Engineer: The surface this nanobody covers is a patch of helices and neighboring loops on creatinine amidohydrolase from Alphaproteobacteria.

The target is: MTNKQRRVWWGDFKAADFASIDPEATIAVIPVAAIEQHGPHLPVSTDLTIMEGILAEVFAQLPENLDARFLPIQAVGKSDEHIHAPGTLSLPANMLVDAWTELGASIARAGIRKFVFVTSHGGNEEVMGIVSRELRVRFGAMSVRSSWGRFGHPDDLYPAREIQLGIHGGDVETSLMLHFRPELVDMAKAQDFTSSFERAESAFDQLRSHGPHGFSWIASDLNPHGVVGNAAVATAEKGRLTATLQAKGFVRLLQDIRKARLADWIV

The starting binder is: QLQLVESGGGLVQAGGSMRLSCAASGYISGPIMGWHRQAPGKQRELVAKIANEFTSYDDSVKGRFTISRDNTKNTVYLQMNSLKVEDTAVYYCAADVVRYFGSEEYWGQGTQVTVSS

A model of the two together, with the target as the first chain:
């Protein structure tokens, strides 16, 4: 790209570009992903590929006046629920907490006090929570935890049951992968991968596979293929629309963080 | 890995139209695609870019040039209308592909556009 492209990656800035950080203006973004099994139809790089793809759409939409600096994607995260399958890479939670906290400490040395962790993988969320709080405590930082799915899905694109129960390798993720890397998707092996807890609401009053009272499953507890959701109906167009919505949501979150002032709440 | 091949350039009279195509082969992952141009003795400059639904244009071409993508053919187009002599340049297709370690840039070989008065 020529000299008209704004810099978005941490590594594209020179040391002098960190000498006069405005802690209210500059946001460090820490993208975290995973390498883990995603069933017979999706590659182990699915969470990483989705992170790469949605970030590209974020970069295309960043307002010119928004100083967001993105760390390299942390490609391997915590994937213990998938360790039963060859090809899954998982780091222990204590190592990830230490590593990501020290990344935050390095960012804080530049004077940055606004942090955003964004995950493409649900198994990272507990680690992100610990790290995010640590950065608040150690550096007084505004530290935000985010995920693509929390920005929602386009209206009427996925059945409510799919959003609720299709938690791994289903319609949403397969559609995103068809949009980003169709050559890595084997739709001949995509199925309606039903959950063994599909009717948990009728069987249990409070217990769920996820949500407020979720148990700690491994993927084979929920489905013998290690995936849950109707991947068979995935389309690239649904993936395109989903990526657009989630990328726009993240840009709006960055704008909220830019204008937020933690000091205004400390009276 | 990713290869970009431009086509559609040539000679055109001022006020005319031309459509450039950029065929991508190999891996495509929702990249930022764009067109750049380099006039004789000038630096290469961004003309237009596209990512999903978002497009943007250099001010000098707004209203005259349109970038579009056909995902089924892995092809990006630049429709150039109301061409001016100052649009004469080598036009390059480019892709920014986001990776976990940063972005990788890919470039085509370029296609000459000459606008005669």
């Amino acid at each position: 790209m020529t000299n008209k492209q704004r810099r978005v990656w941490w590594g594209d800035f020179k040391a002098a570009d960190f000498a006069s950080i405005d802690p209210e203006a500059t946001i460090a973004v820490i993208p975290v992903a995973a390498i883990e099994q995603h069933g017979p139809h999706l590659p182990v790089s699915t969470d990483l590929t989705i992170m790469e793809g949605i970030l590209a759409e974020v970069f295309a939409q960043l307002p010119e006046n928004l100083d967001a600096r993105f760390l390299p994607i942390q490609a391997v995260g915590k994937s213990d629920e998938h360790i039963h399958a060859p090809g899954t890479l998982s780091l222990p939670a204590n190592m990830l907490v230490d590593a990501w906290t020290e990344l935050g400490a390095s960012i804080a040395r530049a004077g940055i006090r606004k942090f955003v962790f964004v995950t493409s993988h649900g198994g990272n969320e507990e680690v992100m929570g610990i790290v995010s709080r640590e950065l608040r405590v150690r550096f007084g930082a505004m530290s935000v935890r985010s995920s693509w799915g929390r920005f929602g899905h386009p209206d009427d694109l996925y059945p409510a049951r799919e959003i609720q129960l299709g938690i791994h390798g289903g319609d949403v993720e397969t559609s995103l992968m068809l949009h980003f890397r169709p050559e890595l998707v084997d739709m001949a092996k995509a199925q309606d991968f039903t959950s063994s807890f599909e009717r948990a609401e009728s069987a249990f009053d409070q217990l769920r596979s996820h949500g407020p009272h979720g148990f700690s499953w491994i993927a084979s507890d929920l489905n013998p293929h290690g995936v849950v959701g109707n991947a068979a109906v995935a389309t690239a167009e649904k993936g395109r629309l989903t990526a657009t919505l989630q990328a726009k949501g993240f840009v709006r979150l960055l704008q909220d963080i830019r204008k937020a002032r933690l000091a205004d709440w400390i009276v | 890995q990713l290869q970009l091949v431009e086509s559609g350039g040539g000679l055109v009279q001022a006020g005319g139209s031309m459509r450039l195509s950029c065929a991508a082969s190999g891996y495509i992952s929702g990249p930022i695609m764009g067109w750049h141009r380099q006039a004789p003795g000038k630096q290469r400059e961004l003309v237009a870019k596209i990512a999903n639904e978002f497009t943007s244009y250099d001010d000098s071409v707004k209203g005259r040039f349109t970038i579009s993508r056909d995902n089924t053919k892995n092809t990006v187009y630049l429709q150039m209308n109301s061409l001016k002599v100052e649009d004469t340049a080598v036009y390059y297709c480019a892709a920014d592909v986001v990776r976990y370690f940063g972005s990788e840039e890919y470039w085509g070989q370029g296609t000459q556009v000459t606008v005669s008065s």

How should I read the variants?

Analyst: Every structure and binding effect here is computed rather than measured. Each variant is ranked against the parent, the best design so far. Numbering runs sequentially along each chain, without an antibody scheme, and all mutations are in the binder.

Engineer: Would F54A, in CDR2, make the binder better?

Analyst: Probably not; it looks worse. F54 rests against target A60, and alanine removes its ring. The variant cannot be placed reliably on the target, so lost packing is only an inference.

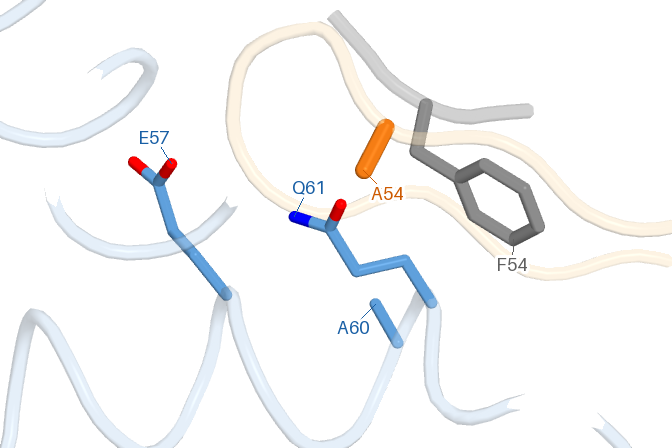
F54A, with the old side chain gray, the new one orange, and target E57, A60 and Q61 blue. The close-ups each come from a single predicted structure, whose polar contacts are dashed; some don't hold up in repeat predictions, and the text doesn't count them.

Engineer: Does the neighboring E53D variant retain less affinity than the parent?

Analyst: No, it is predicted to hold more, and becomes the parent. The shorter acid keeps the salt bridge to target R240 but stops touching target T244. Binder S29 also gains a hydrogen bond to the backbone of target F180, so the benefit may come from a shift in seating.

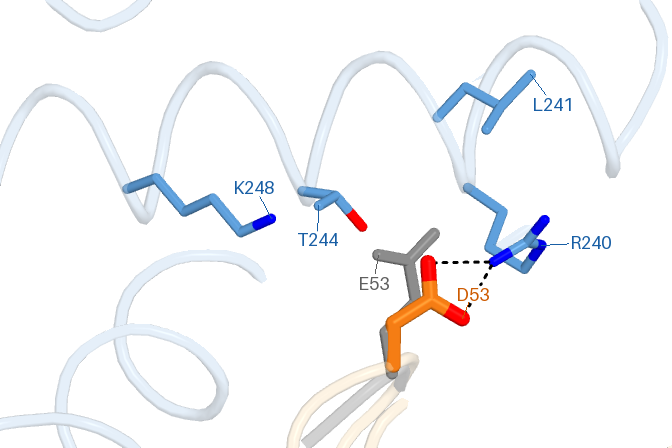
E53D beside target R240, T244 and K248.

Engineer: Suppose N52L were present in CDR2. Would this be a poorer binder?

Analyst: Yes, a far poorer one in the prediction. N52 hydrogen-bonds to target E57, R240 and T244, including the R240 backbone. Leucine is similar in size, but its side chain cannot make those bonds, which probably explains why no dependable pose emerges.

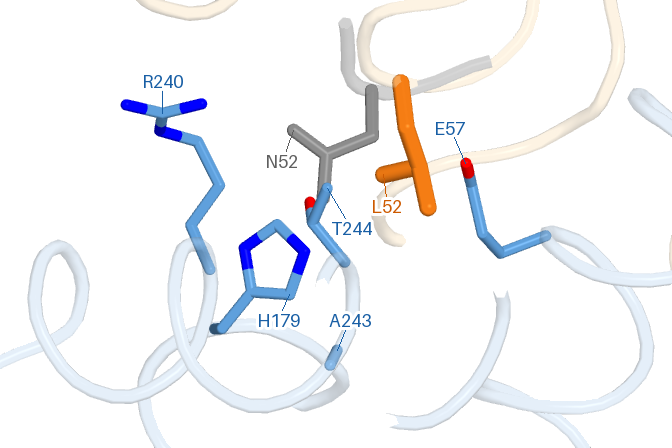
N52L among target E57, R240 and T244.

Engineer: True or false: S29G, in CDR1, would outperform the parent.

Analyst: True, by a large predicted margin, and it is carried forward with E53D. Serine's hydrogen bond to target F180 and its packing against F180 and R181 disappear. Glycine only grazes target H179, while binder A51 gains contact with target E57. Those contacts hardly explain the gain; perhaps glycine lets the loop settle more comfortably.

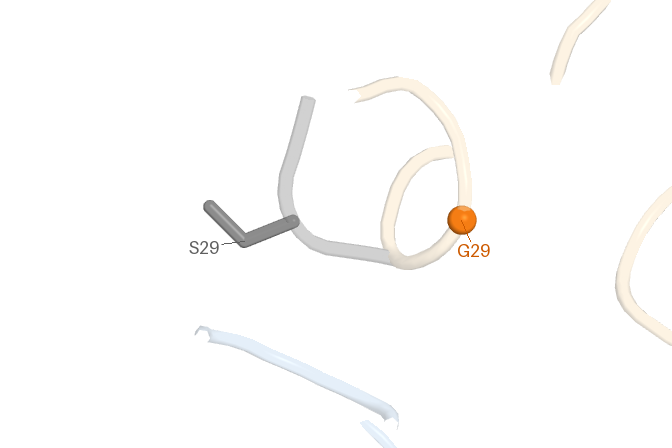
S29G, with the old binder laid onto the new pose and no target residue close enough to draw.

Engineer: Could going back with D53E cost the binder some grip?

Analyst: No, the modelled grip stays about the same, and the parent keeps D53. Glutamate trades the salt bridge with target R240 for one with K248 and touches T244. Binder L46 and F54 pick up target Q5 and K248 respectively, while binder D58 loses its salt bridge to target K4. Aspartate's earlier advantage seems to depend on the surrounding sequence.

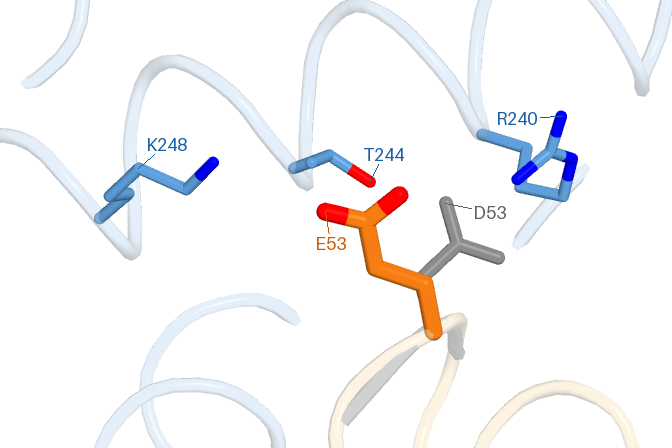
D53E near target R240, T244 and K248.

Engineer: What happens to binding when the binder carries F54H?

Analyst: It is predicted to deteriorate sharply. Histidine keeps phenylalanine's contacts with target A60 and Q61 and adds a hydrogen bond to the A60 backbone. However, binder Y27 in CDR1 leaves target H179 and P182 for R181, losing its hydrogen bond to the H179 backbone. The more polar ring may alter how the whole binder sits.

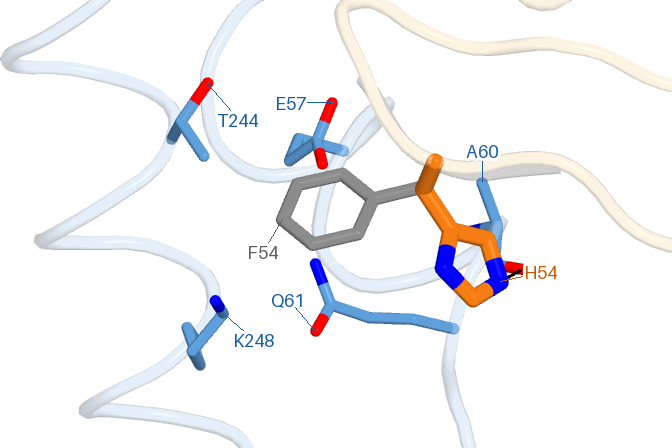
F54H beside target E57, A60 and Q61.

Engineer: Would F54I make the binder better?

Analyst: Probably not; it looks far worse. Isoleucine touches target A60 and Q61, plus E57, yet binder Y27 again loses its hold on target H179. A branched hydrophobic side chain apparently cannot stand in for the flat ring.

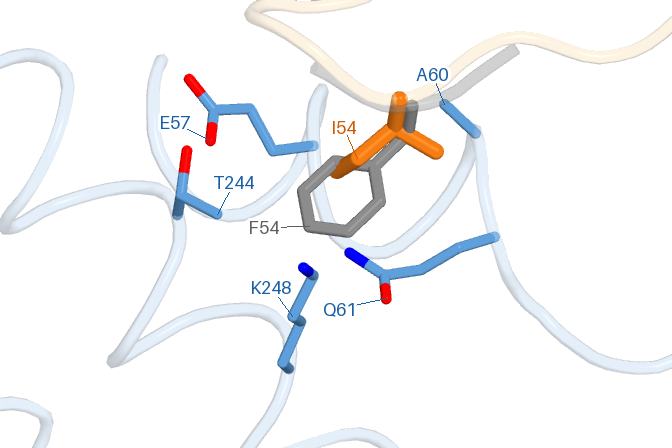
F54I with target E57, A60 and Q61.

Engineer: Does the F54L variant retain less affinity than the parent?

Analyst: Yes, its predicted affinity is much lower. Leucine keeps target Q61 but loses A60, and binder Y27 separates from target H179 and P182. Taken together, the replacements suggest that this position suits a large, nonpolar aromatic ring.

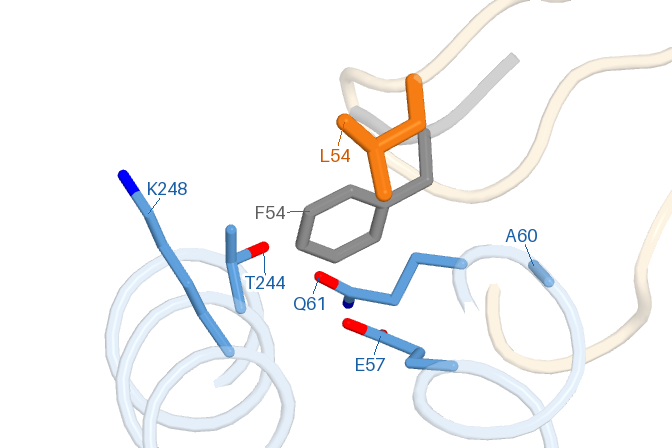
F54L near target E57, A60 and Q61.

Engineer: Suppose R99F were present in CDR3. Would the binder become poorer?

Analyst: Yes, it is expected to be far poorer. R99 lies near target R181, so removing a like charge might seem helpful, but the phenylalanine variant has no reliable pose. The contacts do not explain the preference for arginine.

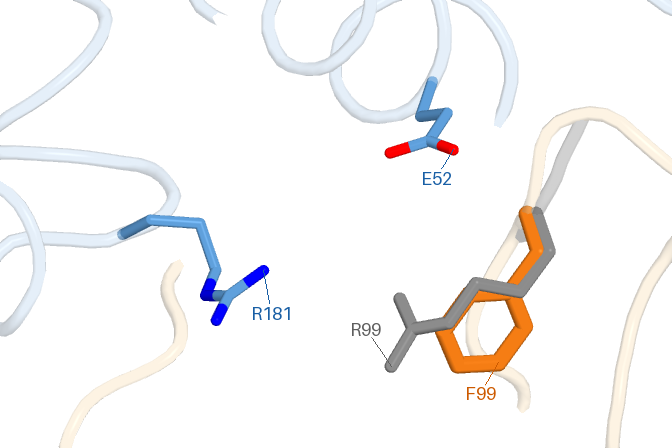
R99F with target E52 and R181.

Engineer: True or false: Y100F, also in CDR3, would outperform the parent.

Analyst: False; it is predicted to underperform badly. The residue's backbone still hydrogen-bonds to target E52 and I73, and packing against I73 remains, but contact with target L48 and A75 goes. Binder Y27 also shifts from target H179 and P182 to R181. Tyrosine's hydroxyl may help the ring fit this site.

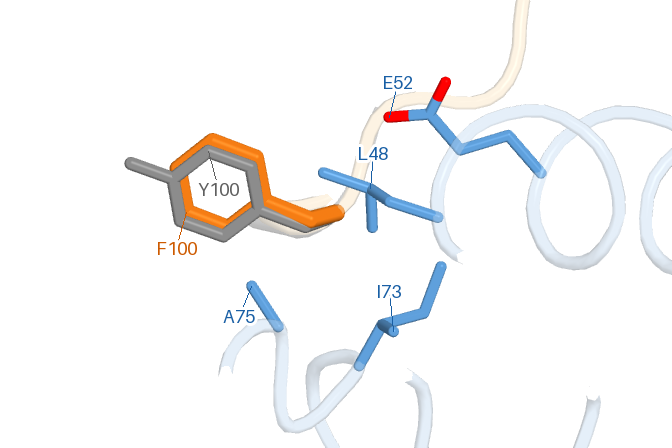
Y100F among target L48, E52, I73 and A75.

Engineer: Could G30N, in CDR1, cost the binder some grip?

Analyst: Yes, the computed grip loosens greatly. Glycine only brushes target A56, H179 and F180. Asparagine packs against H179 and hydrogen-bonds to it, and binder I28 reaches target P182, but binder Y27 gives up both those residues for target R181. The added side chain plausibly displaces a better arrangement.

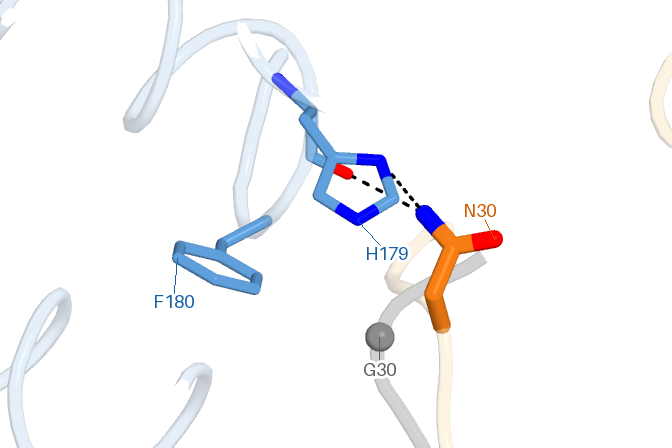
G30N beside target H179 and F180.

Engineer: What happens to binding with S103T, in CDR3?

Analyst: Predicted binding improves, and the mutation joins the parent. Serine and threonine both hydrogen-bond to target W9, and binder D58 loses its salt bridge to target K4, so the contacts show no obvious gain. Threonine's branching might steady the hydroxyl in a useful orientation.

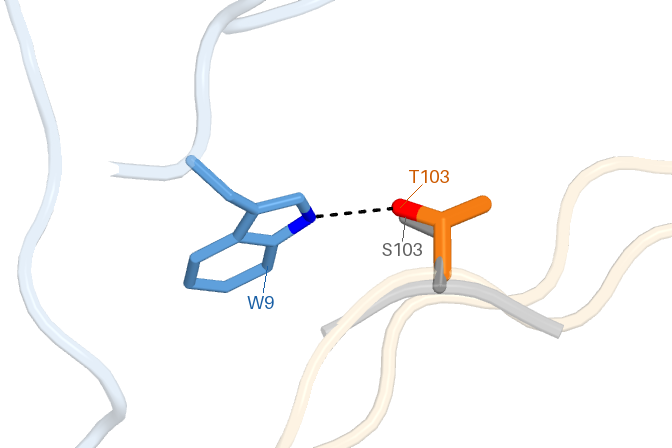
S103T next to target W9.

Engineer: Would V98L, in the same loop, make the binder better?

Analyst: Probably not; it looks much worse. Valine nestles among target W9, E52, A56 and F59. Leucine may be too long for that space, though without a trustworthy pose the crowding remains an inference.

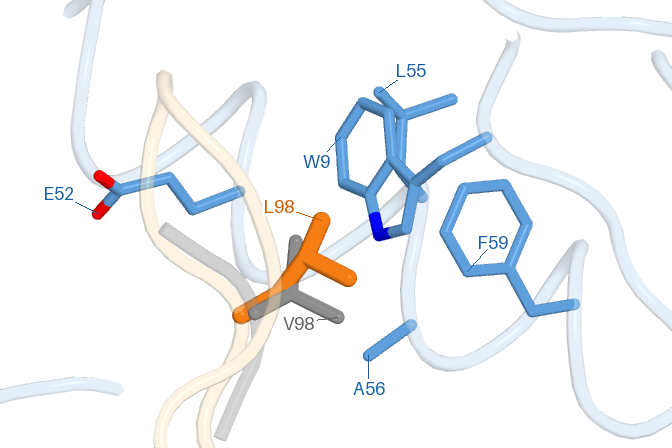
V98L among target W9, E52, A56 and F59.

Engineer: Does the T103V variant retain less affinity than the parent?

Analyst: Yes, it is predicted to retain less. Valine has nearly threonine's shape and touches target W9, but cannot keep the hydrogen bond. That suggests the hydroxyl matters and branching alone is insufficient.

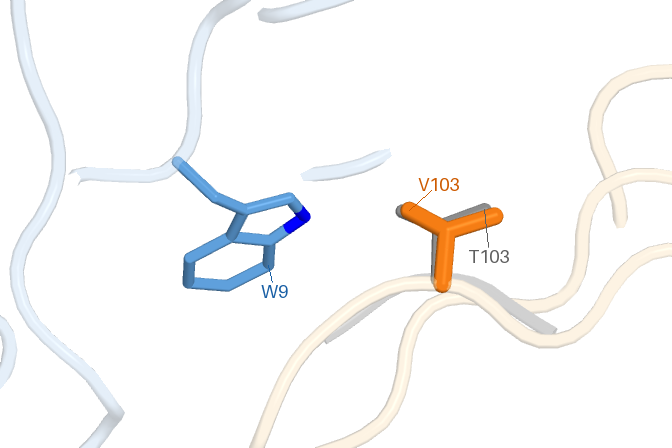
T103V beside target W9.

Engineer: Suppose N52Y were present. Would this be a poorer binder?

Analyst: Yes, far poorer by prediction, with no convincing placement on the target. Tyrosine can form hydrogen bonds, but is probably too bulky to reproduce asparagine's network with target E57, R240 and T244. Alongside N52L, this suggests that both size and polarity count.

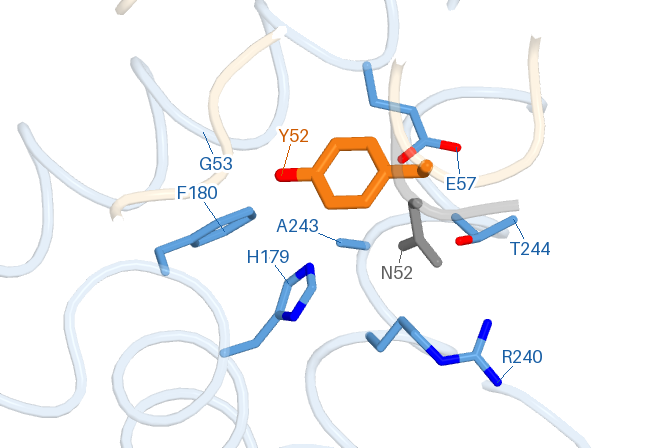
N52Y among target E57, H179, R240 and T244.

Engineer: Which design ranks highest overall?

Analyst: S29G+E53D+S103T, which is predicted to bind far better than the start and has a confidently modelled interface.

Its sequence is: QLQLVESGGGLVQAGGSMRLSCAASGYIGGPIMGWHRQAPGKQRELVAKIANDFTSYDDSVKGRFTISRDNTKNTVYLQMNSLKVEDTAVYYCAADVVRYFGTEEYWGQGTQVTVSS

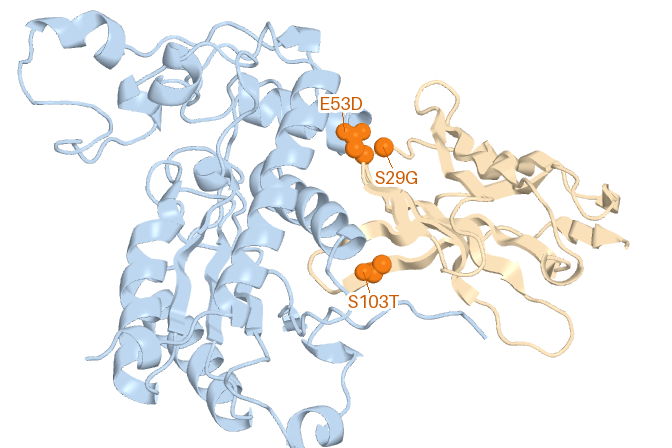
The whole complex, with the target pale blue, the binder pale orange and S29G+E53D+S103T marked by orange spheres.

Engineer: What does this target want from a binder?

Analyst: In CDR2, the predictions favor a compact, polar asparagine at 52, bonding to target E57, R240 and T244, and phenylalanine at 54, beside target Q61. Either acid at 53 finds a positive partner, and the two rank about equally once G29 is present.

In CDR3, they favor a small hydrophobic valine at 98, arginine at 99, tyrosine at 100 with its backbone bonded to target E52 and I73, and a hydroxyl at 103 for target W9, preferably threonine's. In CDR1, they favor glycines at 29 and 30, with Y27 against target H179, although no mutation tests Y27 directly.

They argue against extra bulk at 30 or 98, leucine or tyrosine at 52, smaller residues at 54, phenylalanine at 99, and removing the hydroxyl at 100 or 103. They also caution against adding a local hydrogen bond at the expense of contacts elsewhere in the interface.